The target was a bacterial peptidyl-prolyl cis-trans isomerase, or one domain of it: MVVPTTPAPTSMEVADLIKGTGTVLKTGDKFTAQYVLADYASHNDLQSSWSQGGFSATLSTGNLIAGWVKGLPGMKVGGRRELIIPPSLAYGAAGQSGIPGNDTLVFIVDLLKIG

The starting binder was an antibody Fv: VH: QVQLVQSGAEVKKPGASVKVSCKASGYSFTRLILSWVRQAPGQGLEWMGVIRPGYTPRYAQKLQGRVTMTTDTSTSTAYMELRSLRSDDTAVYYCARQLLFGLDVWGQGTTVTVSS VL: DIQMTQSPSSLSASVGDRVTITCRASEDIMNLFSWYQQKPGKAPKLLIYATINLQTGVPSRFSGSGSGTDFTLTISSLQPEDFATYYCQQLLGYSTFGQGTKLEIK

Residues marked HC or LC belong to the antibody's heavy or light chain, numbered sequentially along each, and all others belong to the target. The structures and binding effects described here were computed, not measured, and may be mistaken.

The site combined a hydrophobic patch, including Tyr35, Leu37, Phe55 and Tyr91, with acidic Asp39 and Asp45 and the loops around Asn63 and Ser97. CDR-H3 lay on the patch, CDR-H1 and CDR-H2 faced the aspartates, and the light chain reached both loops and the strand carrying Ser56.

The first step combined HC Phe101 to Ile with LC Leu32 to Phe. HC Phe101 had packed against Tyr35 and Phe55, and LC Leu32 against Tyr91. Predicted affinity fell sharply, so the starting Fv remained the working design. The variant could not be placed reliably. Removing one ring and adding another may have spoiled the fit against the target's aromatics.

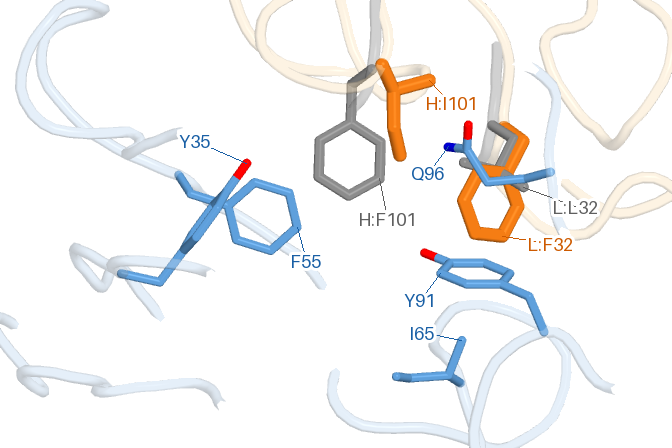
HC Phe101 to Ile and LC Leu32 to Phe are overlaid on the earlier pose near Tyr35, Phe55 and Tyr91, with old side chains gray, new ones orange and target residues blue. Dashes in these pictures mark polar contacts in a single prediction; the discussion ignores those that don't recur across predictions.

Next came LC Asn31 to Ile and LC Leu92 to Lys. The asparagine had hydrogen-bonded to the Asn63 backbone, while the leucine only grazed Gly95 through Ser97. The modelled interface improved, and this became the working design. LC Ile31 packed against Phe55, Asn63 and Leu64, whereas LC Lys92 remained peripheral. Added hydrophobic contact plausibly outweighed the lost hydrogen bonds and some lost CDR-H3 packing on Tyr35 and Leu37.

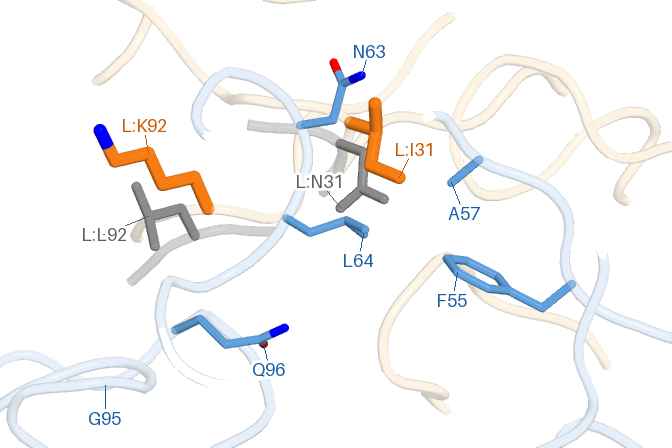
LC Asn31 to Ile and LC Leu92 to Lys are shown with Phe55, Asn63, Leu64 and Gln96.

HC Arg52 to Ser was paired with LC Leu91 to Met. The arginine had formed a salt bridge with Asp39 and rested on Leu46, and the leucine's backbone had bonded to Ser97. The pair was predicted to weaken binding and was dropped. HC Ser52 made no lasting contact, and LC Met91 bonded to Gln96 instead. Losing the charge partner of Asp39 was a likely cost.

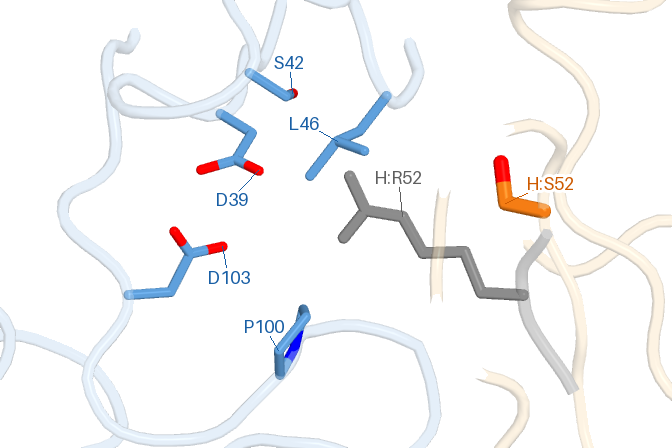
HC Arg52 to Ser is shown with Asp39, Ser42 and Leu46.

The following step made HC Arg31 to Asp and LC Met30 to Asn, at residues that had packed against Asp45 and against Gly62 and Asn63, respectively. The variant was far inferior by the score and was discarded. No dependable complex emerged, but an acid beside Asp45 could have been repelled, and asparagine offered less nonpolar surface than methionine.

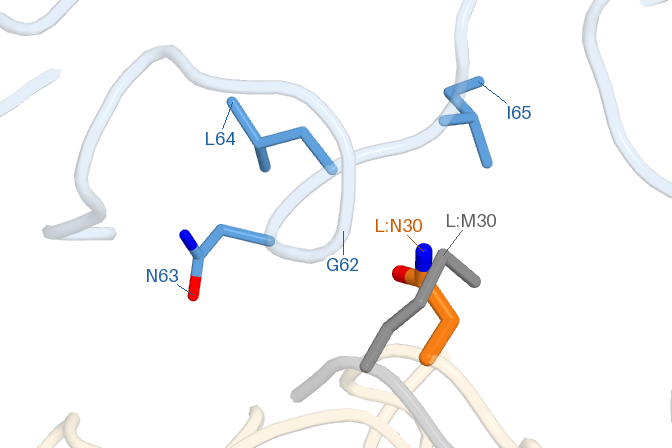
LC Met30 to Asn is shown with the loop from Gly62 to Ile65.

HC Arg58 to Phe accompanied HC Leu100 to Val. The arginine had bonded to the backbone of Ala94 and Gln96. The leucine had packed against Tyr91, Gln96 and Ile99 while its backbone bonded to Gln47 and Gln96. The modelled interface deteriorated greatly, and neither was kept. HC Phe58 could not supply the hydrogen bonds, and the shorter HC Val100 engaged only Gln47. With LC Leu91 also releasing Ser97, the hold on that loop had apparently loosened.

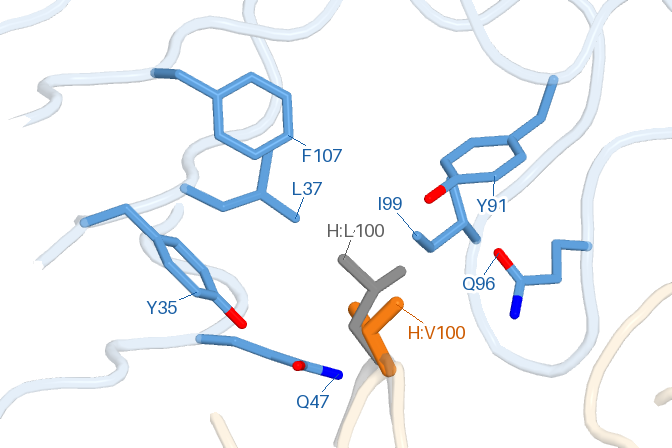
HC Leu100 to Val is shown with Gln47, Tyr91, Gln96 and Ile99.

In CDR-L1, LC Asp28 to Glu was tried with LC Ile31 to Asp. The aspartate had merely brushed Gly62, while the isoleucine lay against Phe55, Asn63 and Leu64. Predicted affinity dropped steeply, and the working design stood. The binding geometry was uncertain, though burying a carboxylate against phenylalanine and leucine would probably carry a heavy desolvation cost.

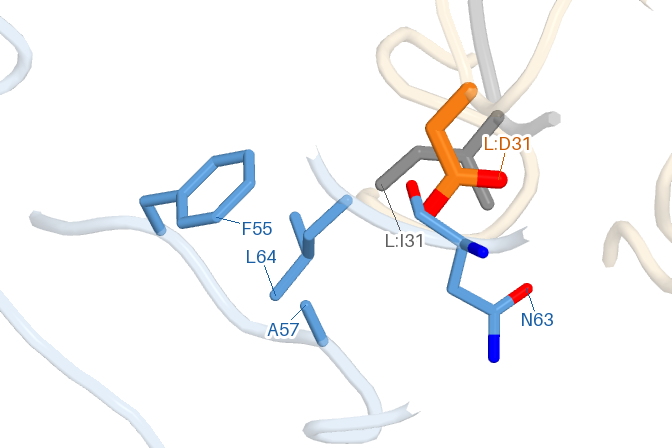
LC Ile31 to Asp is shown with Phe55, Asn63 and Leu64.

Another step joined LC Asp28 to Tyr, at the same marginal position, with LC Asn53 to Ser. The asparagine had packed on Phe55 and Ser56 and bonded to the Ser56 backbone. This combination was predicted to weaken binding greatly and was set aside. LC Ser53 kept the bond but lost the packing, and LC Tyr28 found no steady partner. Since neighbouring residues gained contacts, these changes only partly explained so large a decline.

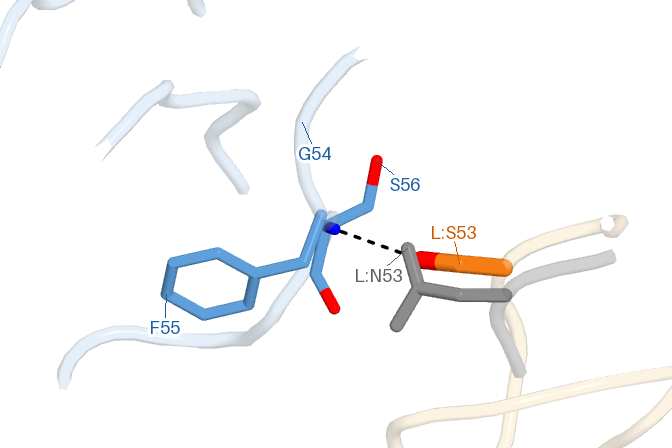
LC Asn53 to Ser is shown with Gly54, Phe55 and Ser56.

HC Phe101 to Ile was then combined with LC Leu91 to Asn, altering the ring on Phe55 and a residue whose backbone held Ser97. The result was much inferior by the score and was not retained. Both new residues scarcely reached the target. Aromatic packing and backbone pairing had gone together, and either loss could have mattered.

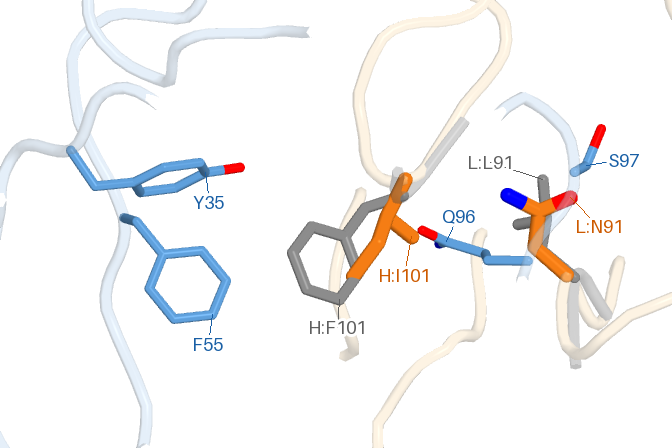
HC Phe101 to Ile and LC Leu91 to Asn are shown with Tyr35, Phe55 and Ser97.

Three substitutions followed: LC Leu54 to Ala, LC Thr56 to Ile and LC Ser95 to Arg. The threonine had bonded to the Gln52 backbone, while the leucine and serine lightly touched Gln52 and Ser97, respectively. Predicted affinity fell a long way, and all were discarded. No trustworthy pose was found. Isoleucine lacks threonine's hydroxyl, but the other changes might equally have disturbed the antibody's loops.

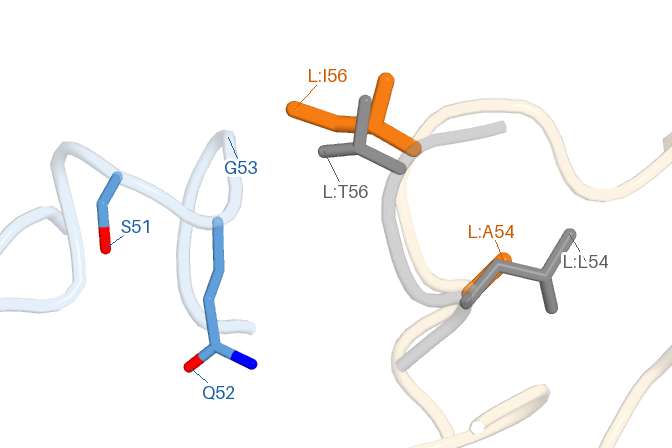
LC Leu54 to Ala and LC Thr56 to Ile are shown with Ser51, Gln52 and Gly53.

HC Phe101 to Arg was tested with LC Asn53 to Ser. Both original residues had packed on Phe55, and the asparagine had also bonded to Ser56. The modelled interface deteriorated severely, leaving the working design unchanged. The variant had no well-defined placement, perhaps because a charged group and a small polar one covered Phe55 poorly.

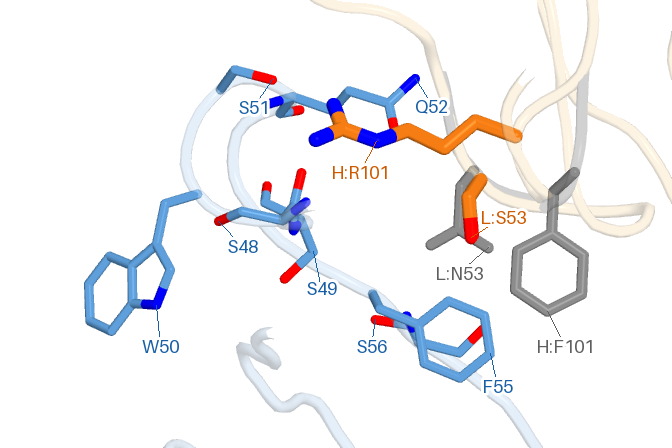
HC Phe101 to Arg and LC Asn53 to Ser are overlaid on the earlier pose near Gln52, Phe55 and Ser56.

LC Asp28 to Gln and LC Gly93 to Lys altered residues that had only skimmed Gly62 and Ser97, respectively. Predicted affinity rose, and both entered the working design. LC Gln28 made no stable contact, but LC Lys93 packed against Ala94. Backbone hydrogen bonds also appeared from LC Ile31 to Asn63 and from LC Lys92 to Ser97, suggesting that both antibody loops sat more snugly.

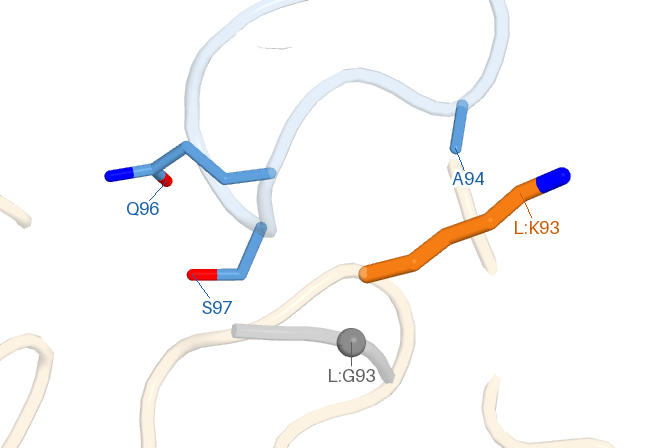
LC Gly93 to Lys is shown with Ala94, Gln96 and Ser97.

The next step combined HC Phe101 to Arg, LC Leu54 to Gln and LC Leu91 to Lys. The old residues had, in order, packed on Tyr35 and Phe55, grazed Gln52, and paired with the Ser97 backbone. The set was predicted to weaken binding substantially and was dropped. No reliable structure resulted, although charges replacing hydrophobic side chains near the centre would probably be costly.

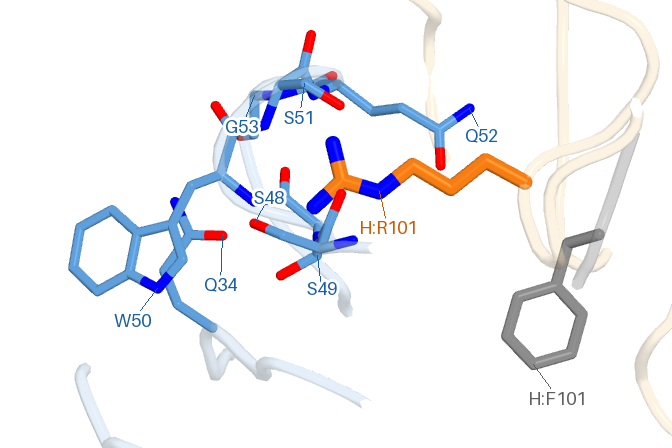
HC Phe101 to Arg is overlaid on the earlier pose beside Ser48 through Gly53.

HC Gln98 to Thr, HC Leu100 to Ile and LC Thr51 to Val came together. The glutamine had bonded to Ser97, the leucine had packed on Leu37, Tyr91, Gln96 and Ile99, and LC Thr51 had no regular partner. The variant was superior by the score and became the working design. HC Thr98 made a backbone hydrogen bond to Gln47, while LC Val51 stayed out of contact. HC Ile100 kept the packing on Leu37 and Ile99 and the backbone bonds to Gln47 and Gln96. The new Gln47 bond may have helped, but with other contacts lost, the gain had no clear explanation.

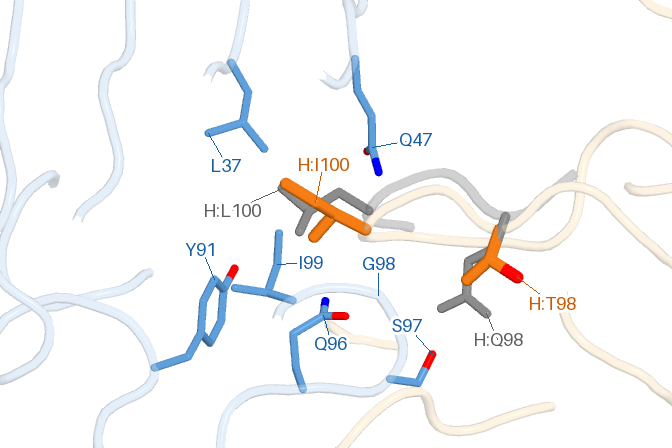
HC Gln98 to Thr and HC Leu100 to Ile are shown with Leu37, Gln47, Ser97 and Ile99.

HC Arg31 to Lys was paired with HC Tyr55 to Glu. The arginine now lay loosely beside Asn44 through Leu46, while the tyrosine bonded to Asp39 and packed on Pro100. Predicted affinity fell, and neither was carried forward. HC Lys31 stayed marginal, but HC Glu55 brought a negative charge close to Asp39, making repulsion a likely cause.

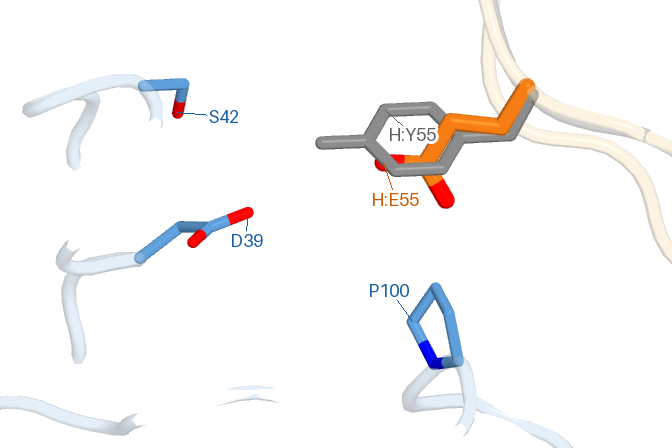
HC Tyr55 to Glu is shown with Asp39, Ser42 and Pro100.

A further step made HC Tyr27 to Ser, HC Thr98 to Asn and LC Met30 to Glu. The tyrosine had bonded to the Leu46 backbone, the threonine had bonded to Gln47, and the methionine had packed on Gly62, Asn63 and Tyr91. The modelled interface deteriorated, so the working design was kept. Both heavy-chain bonds vanished, LC Glu30 no longer reached Tyr91, and LC Ile31 lost its bond to Asn63. These losses probably added up.

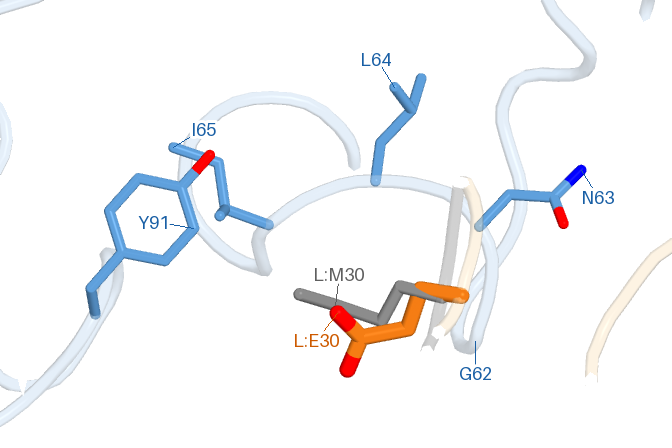
LC Met30 to Glu is shown with Gly62, Asn63 and Tyr91.

HC Arg31 to Ile, at the loose contact near Asp45, was tried with HC Leu99 to Pro, at a residue packed on Gln47 and Gln52. They were predicted to weaken binding greatly and were discarded. HC Ile31 gained packing on Asn44 and Leu46, but HC Pro99 kept only Gln52. Bonds from HC Tyr27 to Leu46 and LC Gln55 to Gln52 disappeared as other contacts formed, suggesting that proline's constrained backbone had reshaped CDR-H3.

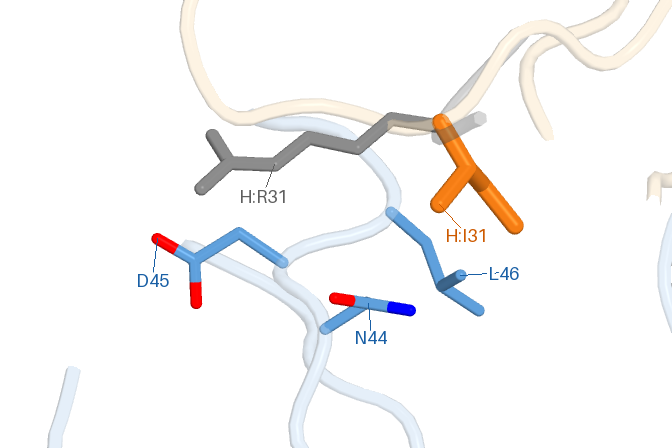
HC Arg31 to Ile is shown with Asn44, Asp45 and Leu46.

HC Arg31 to Lys was also combined with HC Arg58 to His and HC Ile100 to Val. HC Arg31 had been peripheral, HC Arg58 had bonded to the Gln96 backbone, and the isoleucine had packed on Leu37 and Ile99 and bonded to Gln47 and Gln96. Predicted affinity fell sharply, and none was adopted. HC Lys31 changed little, HC His58 lost contact, and HC Val100 retained only the Gln47 bond. Shorter side chains apparently could not span these gaps, although valine was never tested with HC Arg58 intact.

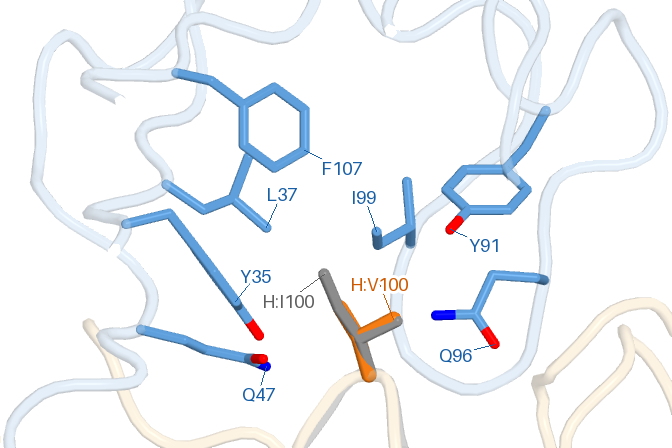
HC Ile100 to Val is shown with Leu37, Gln47, Gln96 and Ile99.

The best design carried HC Thr98 and Ile100 with LC Gln28, Ile31, Val51, Lys92 and Lys93. It had a confidently modelled interface and was far superior to the start by the score: VH: QVQLVQSGAEVKKPGASVKVSCKASGYSFTRLILSWVRQAPGQGLEWMGVIRPGYTPRYAQKLQGRVTMTTDTSTSTAYMELRSLRSDDTAVYYCARTLIFGLDVWGQGTTVTVSS VL: DIQMTQSPSSLSASVGDRVTITCRASEQIMILFSWYQQKPGKAPKLLIYAVINLQTGVPSRFSGSGSGTDFTLTISSLQPEDFATYYCQQLKKYSTFGQGTKLEIK

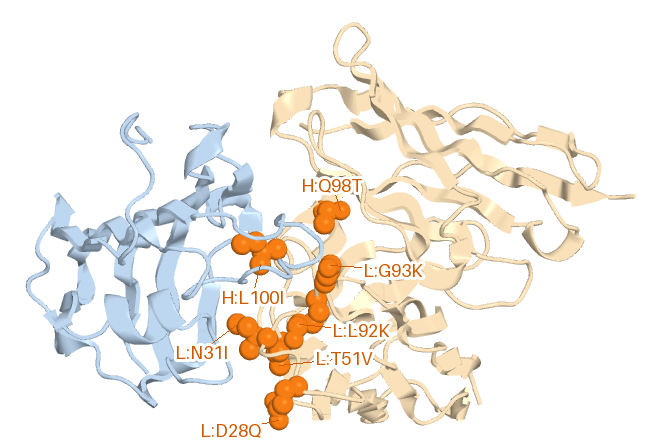
The final complex is shown with the target pale blue, the binder pale orange and the substituted side chains as orange spheres.

Because substitutions always came in groups, each position's role remained an inference. The predictions favored hydrophobic cover at the centre: isoleucine or leucine at HC 100 against Leu37 and Ile99, phenylalanine at HC 101 and isoleucine at LC 31 against Phe55, and methionine at LC 30 and leucine at LC 32 against Tyr91. Around that core they favored HC Arg52 and HC Tyr55 as partners for Asp39, HC Arg58 reaching Gln96, and LC Asn53 lying along Phe55 and Ser56. Backbone hydrogen bonds from CDR-H3 to Gln47 and Gln96, CDR-L1 to Asn63 and CDR-L3 to Ser97 completed the interface, with lysines accommodated at LC 92 and 93. The predictions argued against acids facing Asp39 or Asp45, charges on the hydrophobic patch, smaller side chains at the central packing positions, and proline at HC 99.